# Reshaping a minibinder against a haloacid dehalogenase domain hydrolase

The target is a haloacid dehalogenase domain-containing hydrolase from Desulfobacterales: MIHINIPGAGEKQIHHLVFDYNGTIAIDGVLIPGVREALQSLAGRVACHVITADTFGFVTQQVSDIDCDVVIISPGDQARQKQQFIAALGADQTLCAGNGVNDVLMLKQAAIGIAVLQEEGLAAGALAAADLVVKDILDVFALLDTRERIMATLRN

The starting design is a 91-residue minibinder: HELSEEEREKLREARRQYRKYRRSQRVYFRMLKSAYDAGDPIFTQEEMEEEAHLRVEEFRNFIREKYGQKYVDLFQEELNEMLEEFLRIVQ

Structure prediction before any mutation:
């Protein structure tokens, strides 16, 4: 669990991290350099999840040596499936990151939603739905290590 | 002969992947069932049951491609248990 106290927004107890795969932790299907090591460093502190409509085998090859769950969702209404998965984990205990139109609902519902603006782009709706925007997925992990940055940005 | 050390290591890795996959998909099927019971279903009852078979087949294909058919045969009981669990969740 990672504790984040945000003056004006309350205390967050993050038990789960949920990452979209394509466009968020991967570019052109390949895991972004540094993400593997960052996920490994979080093992035992939080439960990490990668949520995707890609095949299990492809994604798992990228993250097989990490204590990270891979959740495959089916075609059709992916935004709602992602949102409902967050709800099933406990939305108030979840930080998530995404970039696409199908991330909008989960970004809005999570305790902290982070929009990631990288080489595959960021959907305008995802930008509007998120609490924070970063230009590098590795900054998500850096924010979790230096939580004062989250507090300063989100405080009211 | 007994499994080589390399084969034992592959089996340990495959069992770790099985436990991770089963755990994460359990949450997914509980989510599908919860939405269904709340009157706002993502999938029909029949579709949820089809998804359970699909998820088990996906894992079977993963084991076959990464480790080989020998390991699929070794996992037959586990694959059946996983399917039974997912079907039980969705009824």
């Amino acid at each position: 669990m990672i504790h984040i106290n945000i003056p004006g927004a309350g205390e967050k107890q993050i038990h789960h991290l949920v990452f979209d795969y394509n466009g968020t932790i991967a570019i052109d299907g390949v895991l972004i350099p540094g993400v593997r090591e960052a996920l490994q460093s979080l093992a035992g502190r939080v439960a990490c999840h990668v949520i995707t409509a890609d095949t299990f085998g492809f994604v798992t090859q990228q993250v097989s040596d990490i204590d990270c769950d891979v959740v495959i969702i089916s075609p059709g209404d992916q935004a709602r499936q992602k949102q409902q998965f967050i709800a099933a984990l406990g939305a108030d205990q979840t930080l998530c990151a995404g970039n696409g139109v199908n991330d909008v609902l989960m970004l809005k519902q999570a305790a902290i939603g982070i929009a990631v603006l990288q080489e595959e782009g960021l959907a305008a709706g995802a930008l509007a739905a998120a609490d924070l925007v970063v230009k590098d997925i590795l900054d998500v992990f850096a924010l979790l290590d230096t939580r004062e940055r989250i507090m300063a940005t989100l405080r009211n | 002969h007994e499994l080589s050390e390399e084969e034992r290591e592959k089996l340990r890795e495959a069992r770790r992947q099985y436990r991770k996959y089963r755990r994460s998909q359990r949450v997914y099927f509980r989510m599908l069932k919860s939405a269904y019971d709340a009157g706002d279903p993502i999938f029909t009852q029949e579709e949820m049951e089809e998804e359970a078979h699909l998820r088990v087949e996906e894992f079977r294909n993963f084991i076959r491609e990464k480790y080989g058919q020998k390991y699929v045969d070794l996992f037959q009981e586990e694959l059946n248990e996983m399917l039974e669990e997912f079907l039980r969740i969705v009824q």

The site centres on a target strand, Asp69 to Ile73, which offers backbone hydrogen bonds and hydrophobic side chains. It is flanked by two helical patches, one bearing Phe56 and Thr60, the other Arg80, Gln81, Gln84 and Phe85. The binder engages this surface with two helices and the loop between them.

All structures and binding outcomes here are computed predictions, and none comes from an experiment. Each mutant is built from the best design so far, the incumbent, and compared with it.

## 1. L54F/R55Y

The predicted consequence of L54F/R55Y for complex formation is a loss. In the binder's second helix, position 54 makes no steady target contact as either residue. Tyr55 keeps the arginine's contacts with target Ile72 but loses its hydrogen bond to Ser74. That may contribute, although hydrogen bonds along the first helix also rearrange.

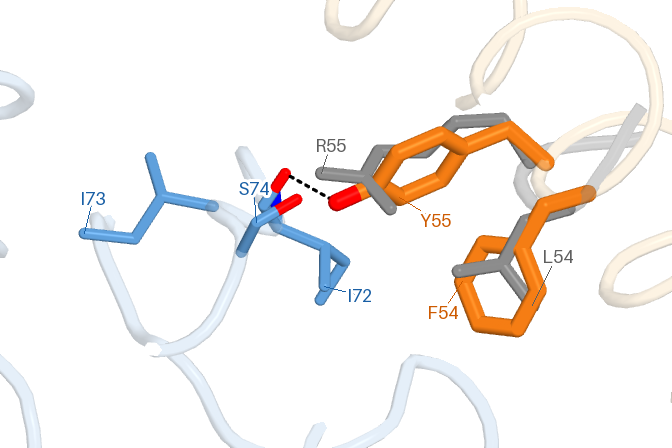
R55Y and L54F with target Ile72, Ile73 and Ser74; old side chains are gray, new ones orange and target residues blue. These views use one predicted model apiece and draw its polar contacts as dashes; the discussion ignores those that don't recur across predictions.

## 2. A35Y/F43G

With A35Y/F43G included, the binder is expected to fall far short of the incumbent. Ala35, in the first helix, only grazes target Arg80, while loop residue Phe43 rests against target Ser74. The mutant cannot be placed reliably, so crowding by tyrosine and loosening of the loop by glycine both remain possibilities.

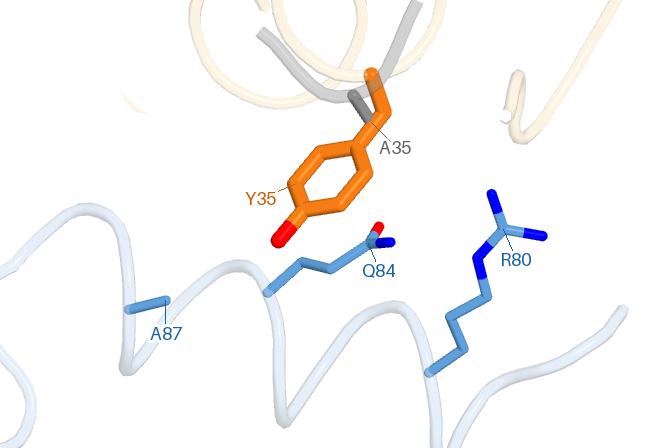
A35Y with target Arg80, Gln84 and Ala87.

## 3. K20R/A35W

The modelled affinity conferred by K20R/A35W trails that of the incumbent. Lys20, in the first helix, hydrogen-bonds to the target backbone at Ile66 and Cys68. Arginine may fit that spot poorly, or tryptophan may be too bulky at position 35, but the mutant's placement is too uncertain to tell.

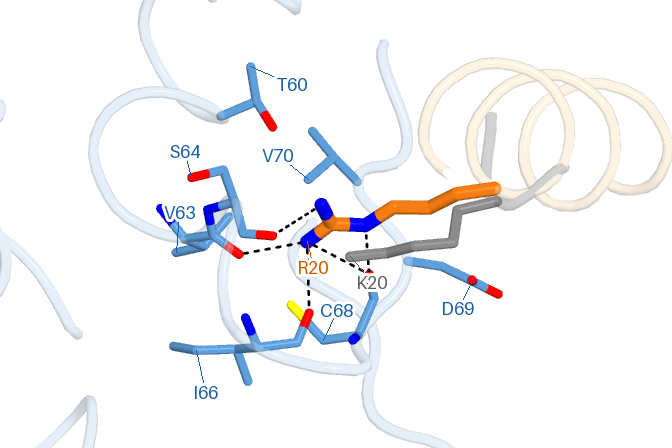
K20R with target residues including Ser64, Ile66, Cys68 and Asp69.

## 4. R23D/M31R

R23D/M31R is likely, relative to the incumbent, to be highly detrimental to predicted binding. On the first helix, Arg23 forms a salt bridge with target Asp69, and Met31 lies against target Gln84 and Ala88. No dependable complex emerges. Aspartate would plausibly repel Asp69, while arginine would bring charge into a packing position.

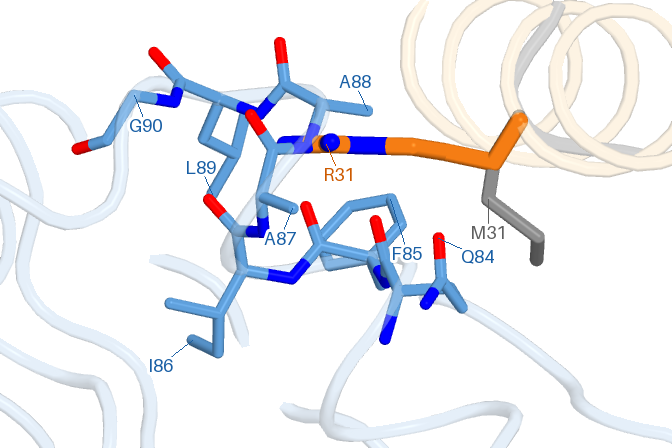
M31R, laid onto the earlier design's pose, with target residues including Gln84, Phe85 and Ala88.

## 5. Y28S

The computed binding outcome for Y28S, against the incumbent, is a loss. Tyr28, in the first helix, contacts target Val71 and Ile73 and hydrogen-bonds to Gln81. Serine is presumably too short to span the strand and helix in this way, though the mutant's binding geometry is unresolved.

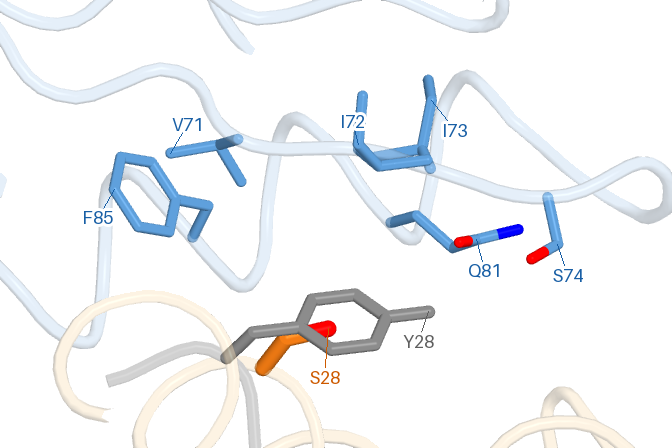
Y28S with target residues including Val71, Ile73, Gln81 and Phe85.

## 6. A35L

For complex formation, A35L brings a predicted gain. Where alanine hardly reaches target Arg80, leucine settles against Gln84, suggesting that a medium-sized aliphatic group fills spare room. Elsewhere, binder Ser24 gains contact with target Val71, binder Gln25 moves its hydrogen bond from the Val70 backbone to that of Ile72, and binder Arg55 loses its own bond there. This mutant becomes the incumbent.

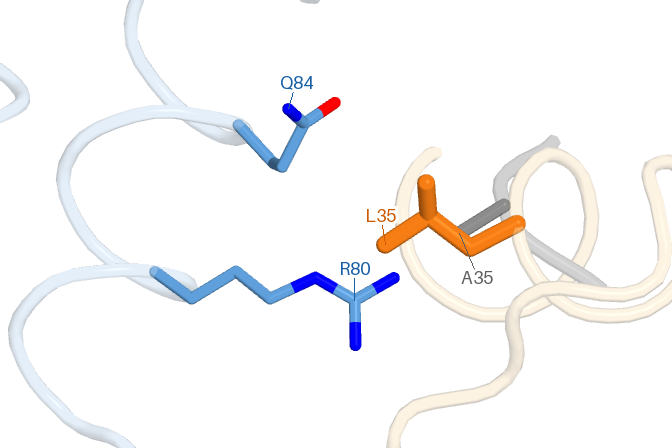
A35L with target Arg80 and Gln84.

## 7. Q25F

As long as it carries Q25F, the binder is predicted to underperform the incumbent by a wide margin. Gln25, in the first helix, hydrogen-bonds to the backbone of target Ile72. Phenylalanine cannot make that bond and may crowd the strand, but there is no trustworthy model of the complex to confirm this.

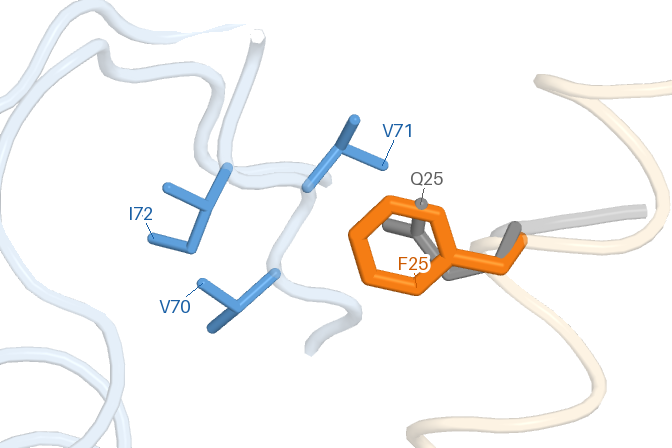
Q25F with target Val70, Val71 and Ile72.

## 8. S24A/E58M

The computed affinity of S24A/E58M far exceeds that of the incumbent. In the first helix, Ala24 stays against target Asp69 but gives up serine's contact with Val71 and hydrogen bond to the Val70 backbone. In the second, Glu58 only skims target Thr55, Phe56 and Ile72, whereas Met58 presses against Ile72.

Binder Gln25 switches back to the Val70 backbone, and binder Arg55 regains its bond to Ile72. Replacing a charge beside hydrophobic target residues plausibly helps, but neither change is tested alone. Both are carried forward.

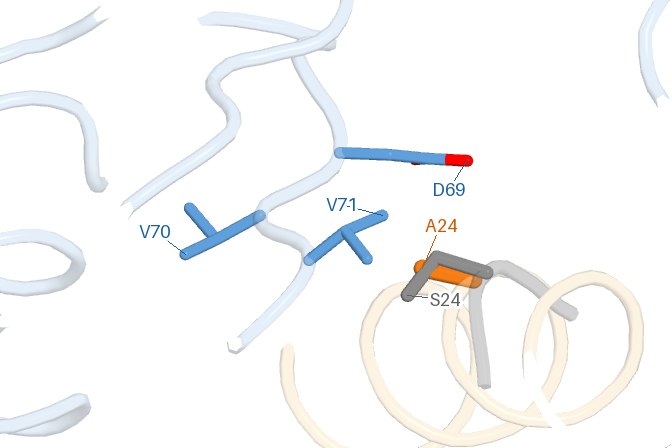
S24A with target Asp69, Val70 and Val71.

## 9. D40V/F62Y

D40V/F62Y is predicted to be detrimental to binding, relative to the incumbent. In the binder's loop, Val40 keeps the backbone hydrogen bond to target Arg80 but loses aspartate's salt bridge. In the second helix, Tyr62 meets target Phe56 and Thr60 just as phenylalanine does. The missing charge pair is the more visible suspect, though the added hydroxyl could also carry a cost.

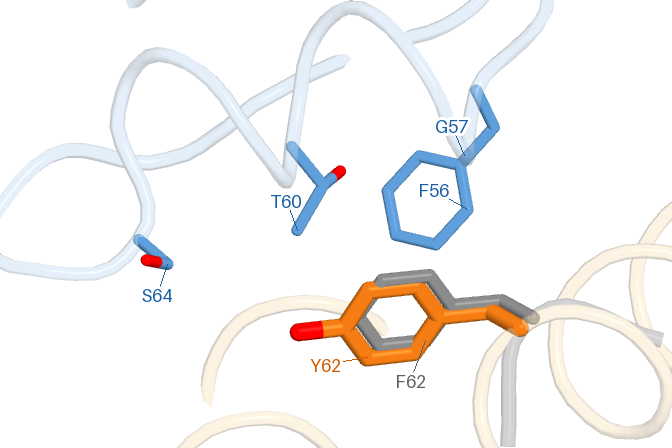
F62Y with target Phe56, Gly57, Thr60 and Ser64.

## 10. M58W/K66T

With the incumbent as the comparison, the modelled outcome for M58W/K66T is a wash. Trp58 adds target Phe56 to methionine's contact with Ile72. Further along the second helix, position 66 stays peripheral, brushing target Ser64 before and Gln61 after. Binder Tyr28 gains target Phe85, while binder Arg55 stops packing against Ile72, so gains and losses may cancel. Neither change is kept.

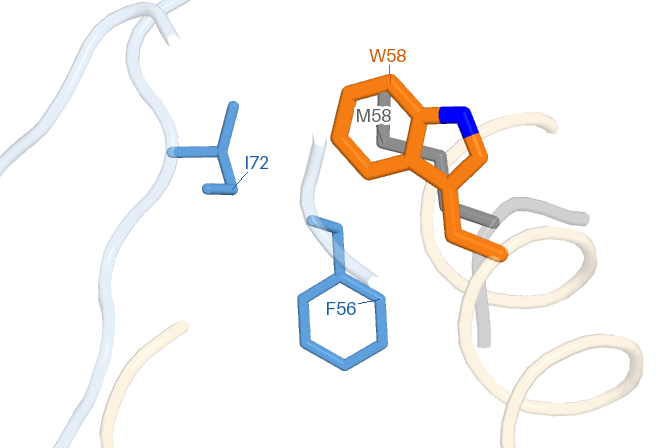
M58W with target Phe56 and Ile72.

## 11. Y21F/A24I

The expected effect of Y21F/A24I on complex formation is a gain. In the first helix, Phe21 preserves tyrosine's contact with target Phe56, and Ile24 reaches target Val71 as well as Asp69. Binder Tyr28 also picks up target Phe85. Binder Gln17, Lys20 and Gln25 lose hydrogen bonds to the target backbone, so better hydrophobic packing appears to outweigh those losses. The pair joins the incumbent, with the credit undivided.

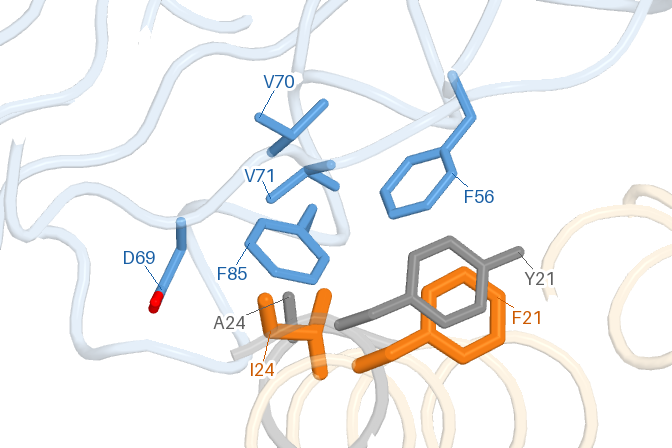
A24I and Y21F with target Phe56, Asp69, Val70, Val71 and Phe85.

## 12. F59L

With F59L in place, the binder is predicted to track the incumbent closely. In this background, either side chain at this second-helix position makes only glancing contact with target Phe56, which may explain the indifference. Phe59 stays.

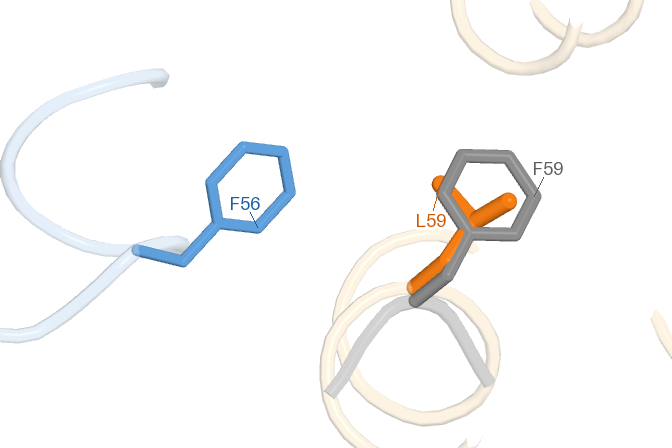
F59L with target Phe56.

## 13. D40W

The predicted affinity with D40W falls below the incumbent's. Like valine earlier, tryptophan retains the backbone hydrogen bond to target Arg80 and forfeits the salt bridge. Binder Tyr28 also loses contact with target Phe85. Because this change comes alone, it strengthens the inference that aspartate's charge matters here.

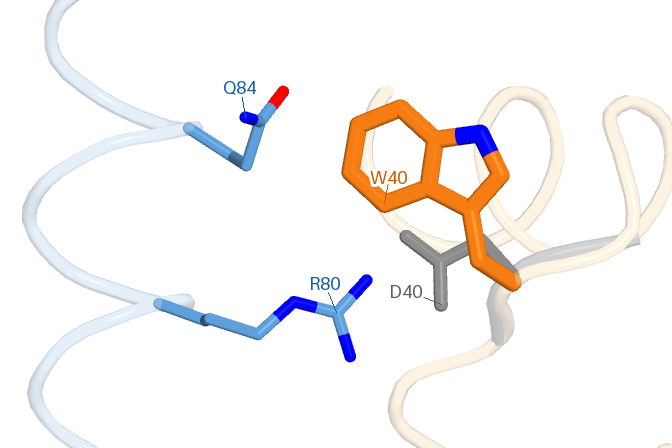
D40W with target Arg80 and Gln84.

## 14. L35A/R55Y

Compared with the incumbent, L35A/R55Y is likely to harm modelled binding. Ala35 abandons leucine's contact with target Gln84 and scarcely reaches Arg80. Tyr55 retains arginine's contacts with target Ile72 and bonds to Ser74 through that residue's backbone. Binder Tyr28 and Met31 gain contacts without rescuing the mutant. Undoing the helpful A35L probably contributes, while tyrosine's share is unknown.

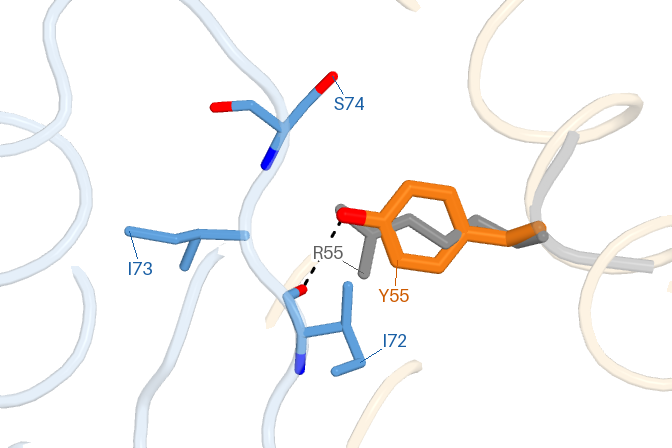
R55Y with target Ile72, Ile73 and Ser74.

## 15. F62V

The computed result for F62V, set against the incumbent, is a loss. Binder Phe62 covers target Phe56 and Thr60, but valine reaches only Phe56. The smaller side chain seems to leave this patch underfilled, even though binder Met31 gains contact with target Ala88.

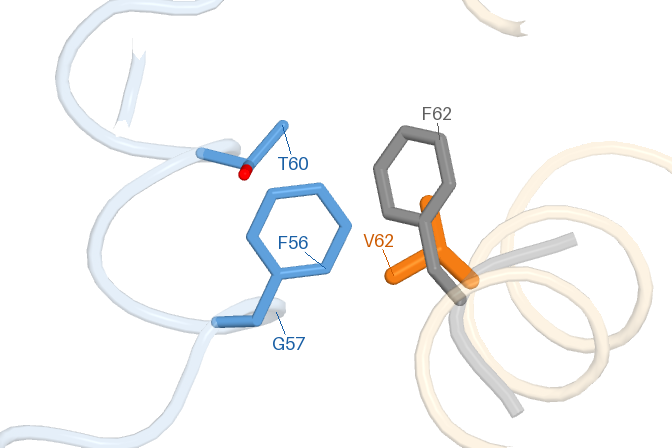
F62V with target Phe56, Gly57 and Thr60.

## The final design and what the target wants

The best design is mutant 11, which carries Y21F/A24I/A35L/E58M relative to the start. It is predicted to bind far better than the starting design, and its interface is modelled with confidence.

Final sequence: HELSEEEREKLREARRQYRKFRRIQRVYFRMLKSLYDAGDPIFTQEEMEEEAHLRVEMFRNFIREKYGQKYVDLFQEELNEMLEEFLRIVQ

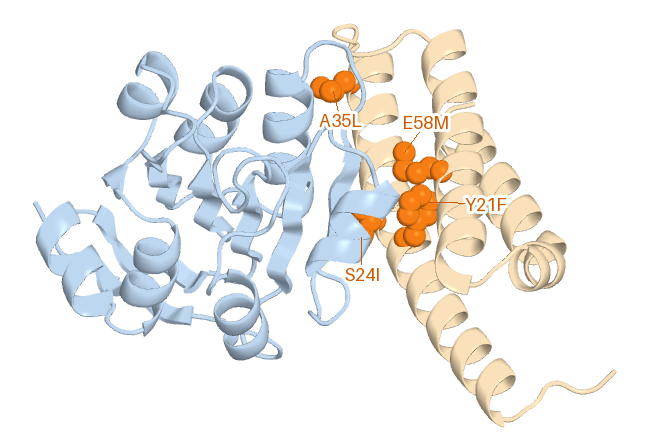
The whole final complex, with the target pale blue, the binder pale orange and side chains that differ from the start as orange spheres.

The predictions favor hydrophobic coverage of the target strand and both flanks. On the binder's first helix, that means Ile24 against Asp69 and Val71, a large aromatic Tyr28 against Gln81 and Phe85, and Met31 and a medium-sized Leu35 against Gln84. Binder Phe21, Met58 and Phe62 surround target Phe56, with Met58 also reaching Ile72 and Phe62 reaching Thr60. Position 59 tolerates leucine, and positions 58 and 66 accept tryptophan and threonine together.

The favored design also keeps complementary polar groups: binder Asp40 opposite target Arg80, Arg23 opposite Asp69, and Lys20 and Arg55 bonded to the target backbone. Of these, only Asp40 is tested alone.

The predictions argue against shrinking binder Tyr28 or Phe62, removing the charge at 40, or placing phenylalanine at 25. On the weaker evidence of paired changes, they also disfavor aromatics at 35, tyrosine at 55, glycine at 43, an acid at 23 and arginine at 31.